# Side-chain replacements in a minibinder against DNA polymerase III subunit chi

The binder covers a surface of DNA polymerase III subunit chi made of helices and loops, where aromatic and aliphatic side chains lie among charged ones. The 85-residue minibinder meets it mainly with its β-strands.

Target sequence: MTEVLFYHLEHKPLDVVLPELLEKCFERDWKVYIQCQNKTSAQKIDKQLWSYKADSFLPHGLDDAPQGQRKNFDKEEYAQLQPILIGAEAHNPNNSSVRFLLEGSDVATEDIAQYQRVIVMFDGADEQSVNIARSQWKKFKALSGDVLSAITYWQQGASGRWEKMA

Starting binder: MKKVKDIKFDPDVRASVKFESPDGNTKMIVAKPAPNRFLVSVLDGDEKFWIIVKSLEELMKTLEELVEKYGLEFVSMREGSKFKN

Computed backbone of the complex, before any changes:
């Protein structure tokens, strides 16, 4: 059964919050797919994770991998091996159990059951992002109890702590 | 300062290692996501490349070459769970 979580970003930006959540996934040995709106956004997230902390790191790769300096003949294996895969496609090539939906990206209702968690993250200051998140909330909330174990909504308080709103 | 030869990979355990040049311009992440697979990812300025390596012997040789070429230093190592058969 799948847990769906909505994170309403308010005070800390995505480039701070996302790595914190990814650390928790990594500690649990969960494979992750981060779905962005487009390839440019995916490349931006990839670059941020290379420099996330001076004394720590998150192993990751791009779904649309760059050309290797040695022959790049096995892009499928490259994607399969990644604990964190970042892309803008509707597939799940690293067999992730956790899927992040960024910037209004979405997943088909028939594909939700494969994940342990689906995590929607959106900028609360962007009216279009909020409207998209409302539509996504309605869609996921309508899922049957055989698919959806929980749907929760979290908003960041002034202290940076997450507060459950629903 | 750890050298490449001092890094020990348990064949049954997920692991990853980060290296970085002193100026931070070159970074390398080595992941062992499967028993006989090592994924070496390098960011050199704006250029990226990767290598899939299928033995520990070849990995250690590859890491020695890259560390020397880019002047890399060990940053940290993370271990995960055991592989499930």
């Amino acid at each position: 059964m799948t847990e769906v979580l909505f994170y309403h970003l308010e005070h800390k930006p995505l480039d701070v919050v996302l790595p914190e959540l990814l650390e928790k996934c990594f500690e649990r040995d969960w494979k992750v797919y981060i779905q962005c709106q487009n390839k440019t956004s995916a490349q931006k997230i990839d670059k941020q994770l290379w420099s996330y902390k001076a004394d720590s790191f998150l192993p990751h790769g791009l779904d649309d991998a760059p050309q290797g300096q040695r022959k790049n003949f096995d892009k499928e294996e490259y994607a399969q091996l990644q604990p964190i895969l970042i892309g803008a496609e509707a597939h799940n090539p690293n067999n992730s159990s956790v899927r992040f939906l960024l910037e209004g990206s979405d997943v088909a209702t028939e594909d939700i059951a494969q994940y342990q968690r689906v995590i929607v993250m959106f900028d609360g200051a962007d009216e279009q992002s909020v409207n998209i998140a409302r539509s996504q909330w309605k869609k996921f909330k309508a899922l049957s109890g055989d698919v959806l174990s929980a749907i929760t909504y979290w908003q960041q308080g002034a202290s940076g702590r997450w507060e459950k709103m629903a | 300062m750890k050298k490449v030869k001092d890094i020990k990979f348990d064949p049954d355990v997920r692991a990853s290692v980060k290296f970085e040049s002193p100026d931070g311009n070159t970074k390398m992440i080595v992941a062992k996501p499967a028993p006989n697979r090592f994924l070496v990812s390098v960011l050199d300025g704006d250029e990226k490349f990767w290598i899939i390596v299928k033995s520990l012997e070849e990995l250690m040789k590859t890491l020695e070459e890259l560390v020397e070429k880019y002047g890399l230093e060990f940053v940290s190592m993370r271990e995960g769970s055991k592989f499930k058969n």

All structures and binding outcomes here come from calculation, not experiment. Each variant is built on and compared with the reference, the best design so far, which is initially the starting binder.

## P33N

Binder Pro33, in a loop, rests against target Leu81. With asparagine there, predicted affinity falls sharply, and no reliable complex emerges. Proline probably supplies both a nonpolar contact and a loop constraint that asparagine lacks.

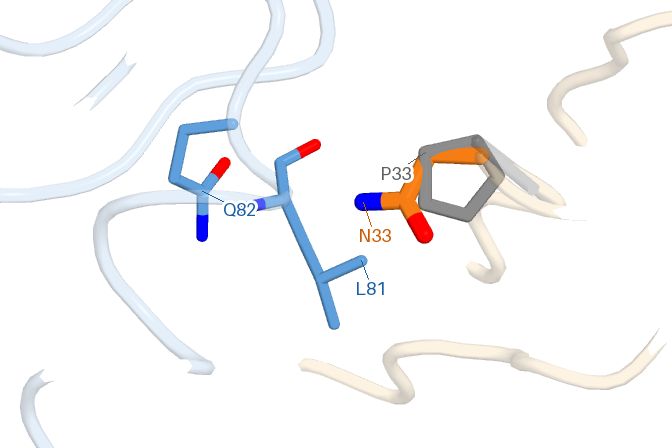
P33N overlaid on the reference pose near target Leu81 and Gln82, with the old side chain gray, the new one orange and target residues blue. Here and below, any dashes link polar atoms that lie close in one sampled model; the description keeps to bonds found in a majority of the models.

## I29E

Ile29, on binder strand 2, lies against target Trp50, Phe57 and Pro59. The calculation strongly disfavors glutamate and cannot place the variant with confidence. Burying a charge among these nonpolar rings is likely costly.

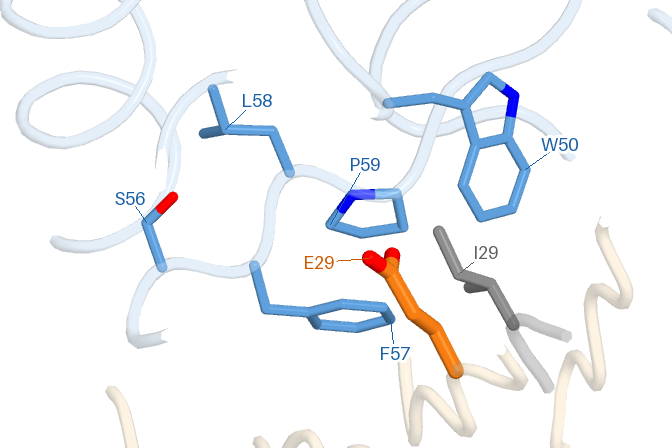
I29E with target Trp50, Phe57 and Pro59.

## I29S

Serine replaces the same isoleucine, facing the same three target rings. This variant is far inferior by the score, and its placement is uncertain. Since serine is neutral, the loss of hydrophobic bulk is the simplest explanation for both results at this position.

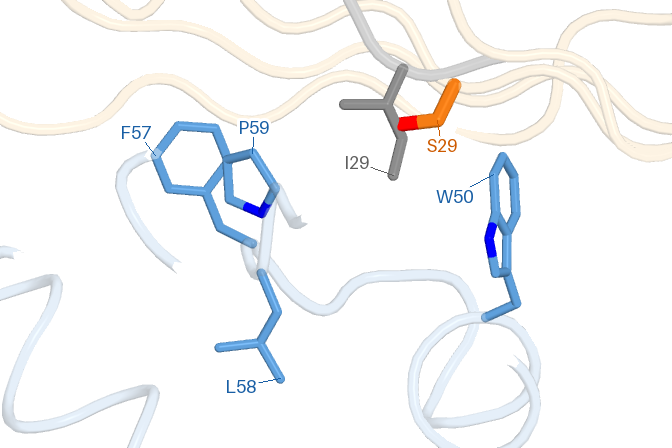
I29S with target Trp50, Phe57 and Pro59.

## P22K

Lysine replaces binder Pro22, a loop residue with no persistent target contact. Predicted affinity rises, and P22K enters the reference.

Lys22 has no lasting partner either. Elsewhere, binder Trp50 gains contact with target Lys75, while binder Val75 leaves target Asp55. The effect may be indirect, as the contacts do not explain it.

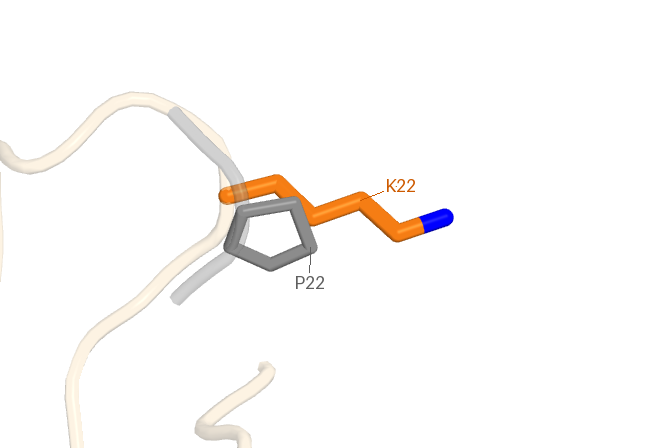
P22K, with no target residue near enough to draw.

## P33K and E65D

This variant changes binder Pro33, which touches target Leu81, and Glu65 in binder helix 1, which forms a salt bridge with target Arg70. It is heavily disfavored by the calculation and has no dependable pose. Losing proline could suffice, as P33N suggests, but the shorter aspartate may also weaken the bridge.

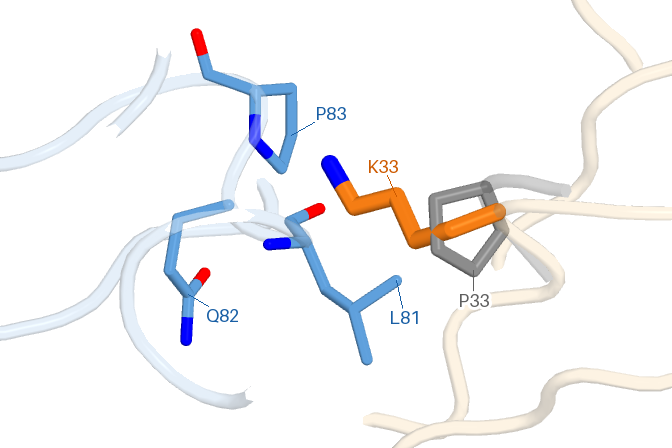
P33K overlaid on the reference pose near target Leu81, Gln82 and Pro83.

## K48A

Lys48, on binder strand 4, pairs with target Asp46 and leans on target Pro66. The calculation favors alanine, and K48A is carried forward.

Ala48 only grazes target Gln69. Binder Leu39 gains target Leu81, while binder Trp50 loses a hydrogen bond to the target Pro66 backbone and contacts with target Asp74 and Lys75. Removing the long lysine may let the sheet settle differently, though these mixed changes give no clear cause.

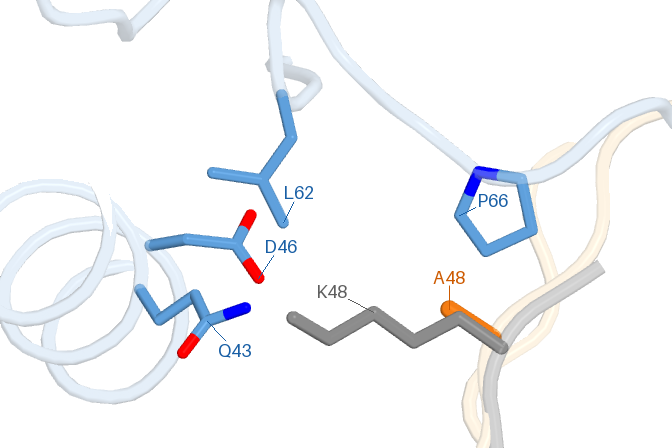
K48A with target Gln43, Asp46, Leu62 and Pro66.

## L63I

Isoleucine replaces Leu63, in binder helix 1, which has no regular contact with the target. Predicted affinity falls steeply. Ile63 also stays off the interface, but binder Leu39 loses target Leu81, and binder Lys54 loses its salt bridge to target Glu77. A β-branched side chain may disturb the helix packing and, through it, the binding face.

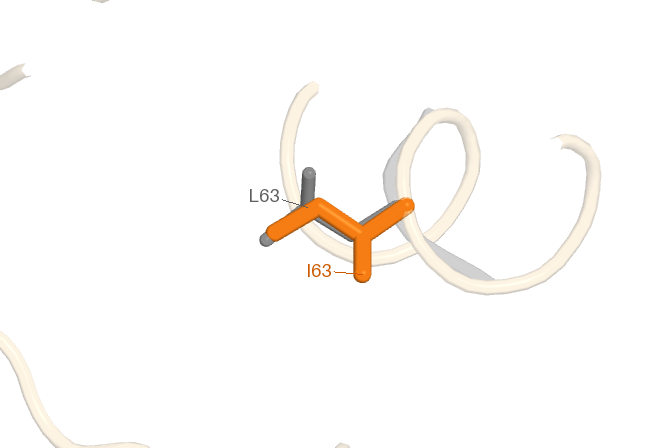
L63I, with no target residue within drawing range.

## R14K and R78I

Arg14, on binder strand 1, touches target Asp29. Arg78, on strand 5, engages the target through a salt bridge to Glu23, packing with Phe26 and Phe57, and a hydrogen bond to the Phe57 backbone. The double replacement is far inferior by the score and yields no trustworthy complex. Isoleucine cannot make the polar bonds of Arg78, a plausible cause, although R14K may contribute.

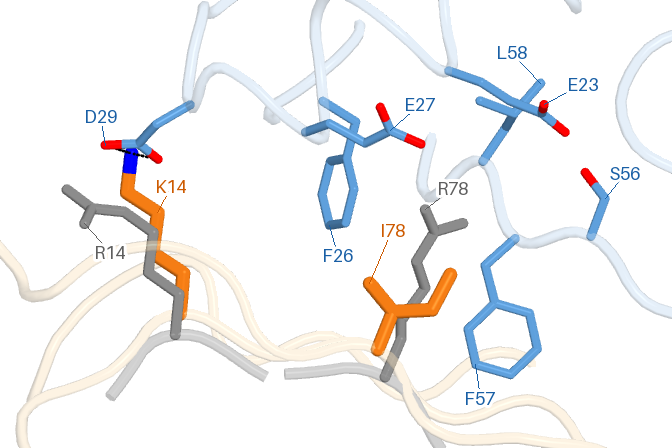
R78I and R14K with target Glu23, Phe26, Asp29 and Phe57.

## K18D

Lys18, on binder strand 1, lies along target Phe57. Aspartate is strongly disfavored by the calculation, leaving the binding mode unresolved. Lysine's methylene groups can cover an aromatic ring, whereas aspartate probably puts a charge beside it with little packing in return.

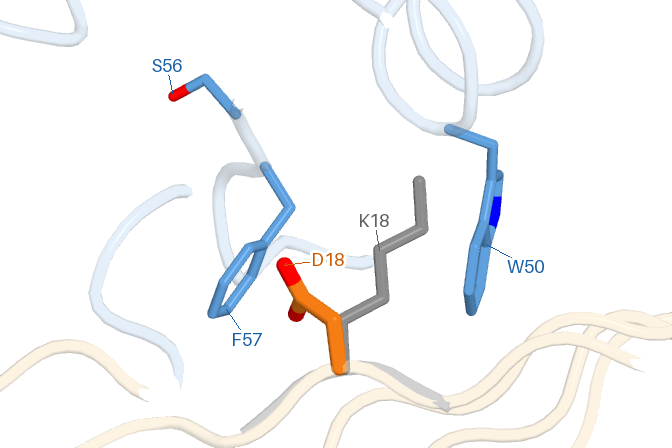
K18D overlaid on the reference pose near target Trp50, Ser56 and Phe57.

## S76A

Ser76, on binder strand 5, just brushes target Phe57. With alanine, predicted affinity is essentially unchanged, and the reference stands. Ala76 sits more fully against Phe57, and binder Trp50 gains contact with target Gly68 and a hydrogen bond to the target Pro66 backbone. These additions apparently bring little net benefit.

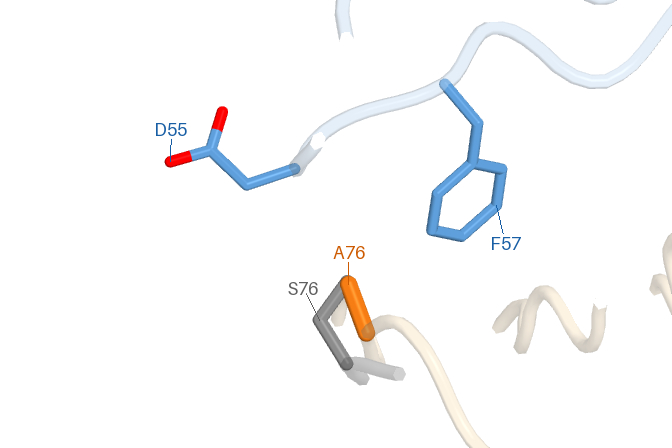
S76A with target Asp55 and Phe57.

## L39Q and D46A

Leu39, on binder strand 3, nestles among target Tyr78, Leu81 and Gln82, while Asp46, in a binder loop, pairs with target Lys47. When both are replaced, predicted affinity falls markedly, and no convincing pose remains. A polar amide in a largely nonpolar site and a lost salt bridge could each be responsible.

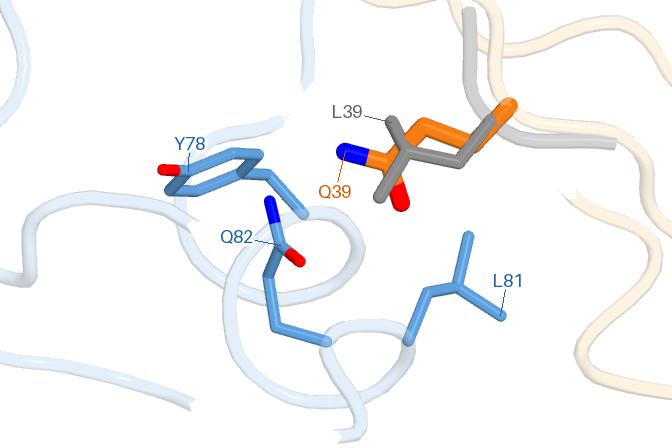
L39Q overlaid on the reference pose near target Tyr78, Leu81 and Gln82.

## S16A and A31Y

Ser16, on binder strand 1, contacts target Phe57, and Ala31, on strand 2, scarcely reaches target Pro59. The variant is superior by the score, and both replacements join the reference.

Ala16 keeps the Phe57 contact, while Tyr31 spreads over target Phe26, Pro59 and Pro83. The ring probably fills underused nonpolar space, although neither replacement is tested alone.

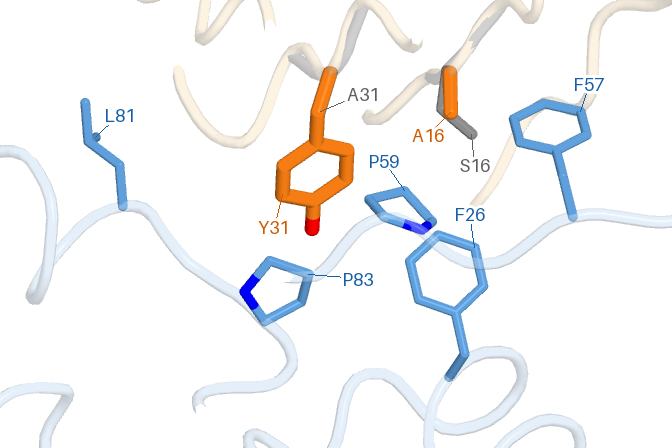
A31Y and S16A with target Phe26, Phe57, Pro59 and Pro83.

## V17Y and L39F

Val17, on binder strand 1, skims target Phe57, and binder Leu39 contacts target Tyr78, Leu81 and Gln82. The calculation disfavors this pair of aromatic replacements.

Tyr17 remains marginal, and Phe39 loses Leu81. Binder Ala16 gains target Pro59, binder Trp50 trades target Pro66 for Gly68, and binder Lys54 loses its bridge to target Glu77. Phenylalanine may fit the site less well than leucine, but its effect is not isolated.

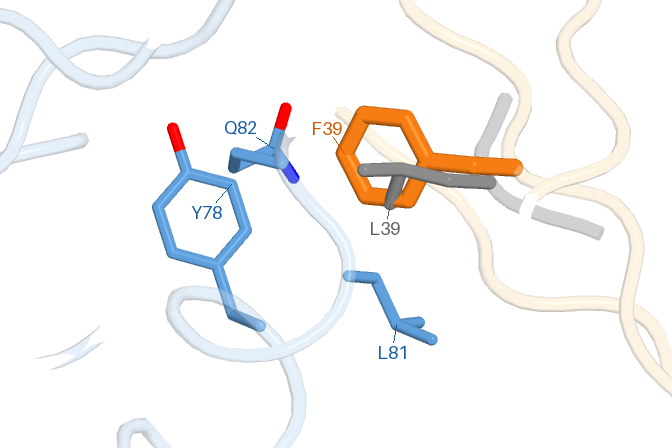
L39F with target Tyr78, Leu81 and Gln82.

## V42I

Val42, on binder strand 3, makes only glancing contact with target Trp50. Isoleucine is about level by the score and is not retained. Its contact is equally slight, so the extra carbon seems to add nothing useful.

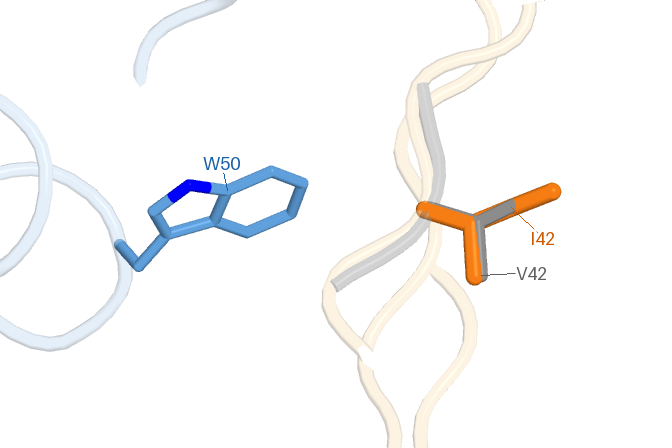
V42I with target Trp50.

## A16V and I51M

Binder Ala16 touches target Phe57, and Ile51, on binder strand 4, touches target Arg70. Predicted affinity falls with the two replacements.

Val16 reaches target Phe26 and Pro59 as well as Phe57, and Met51 keeps Arg70. Binder Lys18 gains a hydrogen bond to the target Ala54 backbone, but binder Ile29 loses Phe57. Valine may crowd that important neighbor, though methionine could share responsibility.

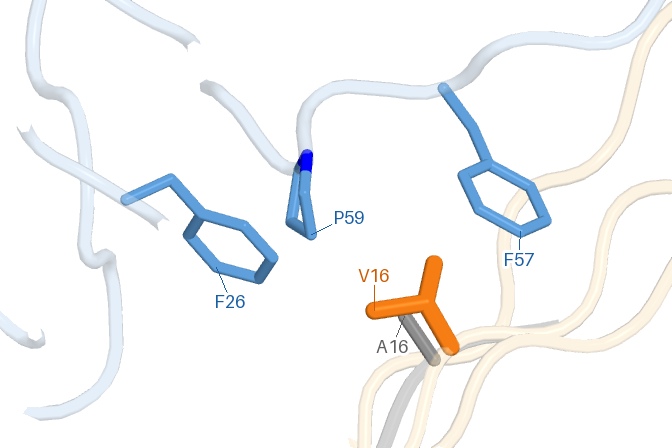
A16V with target Phe26, Phe57 and Pro59.

## I52V

Ile52, on binder strand 4, meets target Phe73, Glu77, Tyr78 and Leu81. The calculation shows no clear preference between it and valine, so isoleucine stays. Val52 keeps all but Phe73, suggesting that this contact contributes little.

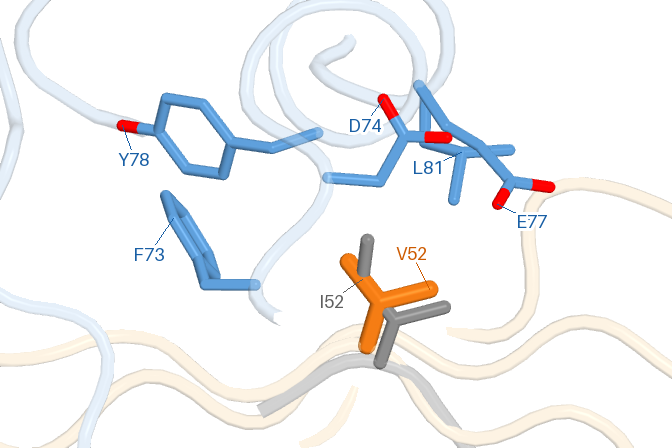
I52V with target Phe73, Glu77, Tyr78 and Leu81.

## R78F

Phenylalanine replaces binder Arg78, the partner of target Glu23, Phe26 and Phe57. The variant is far inferior by the score.

The binder shifts, bringing Phe78 against target Trp50. Binder Ile29, Arg37 and Leu39 lose target Phe57, Leu81 and Tyr78, respectively. Together with the variant containing R78I, this suggests that arginine's polar bonds position the binder in a way that hydrophobic bulk cannot.

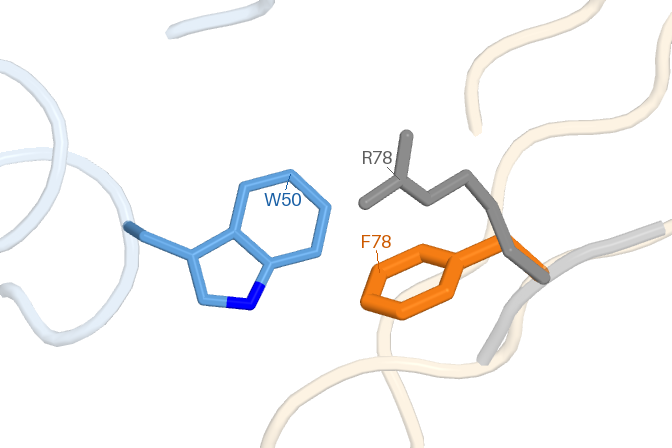
R78F near target Trp50, with the reference binder overlaid on the new pose.

## The final design and what the predictions favor

The best design carries P22K, K48A, S16A and A31Y. Its predicted affinity is far above that of the starting binder, and its interface is modelled with confidence.

Final binder: MKKVKDIKFDPDVRAAVKFESKDGNTKMIVYKPAPNRFLVSVLDGDEAFWIIVKSLEELMKTLEELVEKYGLEFVSMREGSKFKN

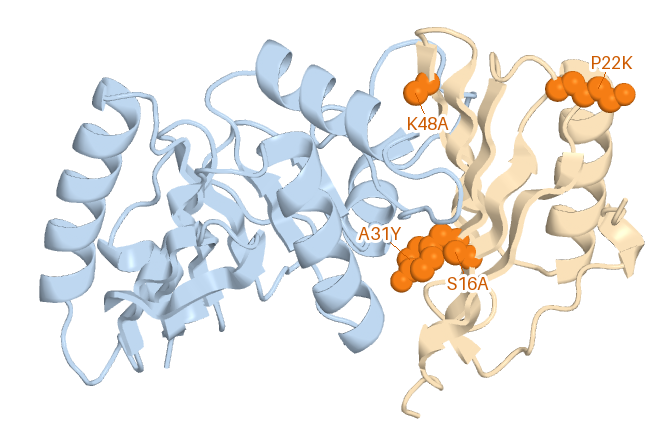
The final complex, with the target pale blue, the binder pale orange and side chains that differ from the start as orange spheres.

The predictions favor close nonpolar coverage of target Phe26, Trp50, Phe57 and Pro59. On the binder, this means isoleucine at 29, the long lysine chain at 18, and a small residue at 16 combined with tyrosine at 31. Beside this patch, they favor binder Arg78, which combines packing with bonds to target Glu23 and the Phe57 backbone.

Around target Tyr78 and Leu81, the favored binder residues are proline at 33, probably leucine at 39, and isoleucine or valine at 52. Binder Arg37 and Lys54 complement target Glu77 in the model, although neither is varied. The calculation also prefers lysine at binder position 22 and alanine at 48, despite their minimal contact.

The predictions argue against short polar or acidic residues on the nonpolar patches, hydrophobic substitutes for binder Arg78, and isoleucine at binder position 63. Less certainly, they disfavor extra bulk at binder positions 16 and 39. Added contacts alone do not ensure higher predicted affinity, particularly when existing packing is displaced.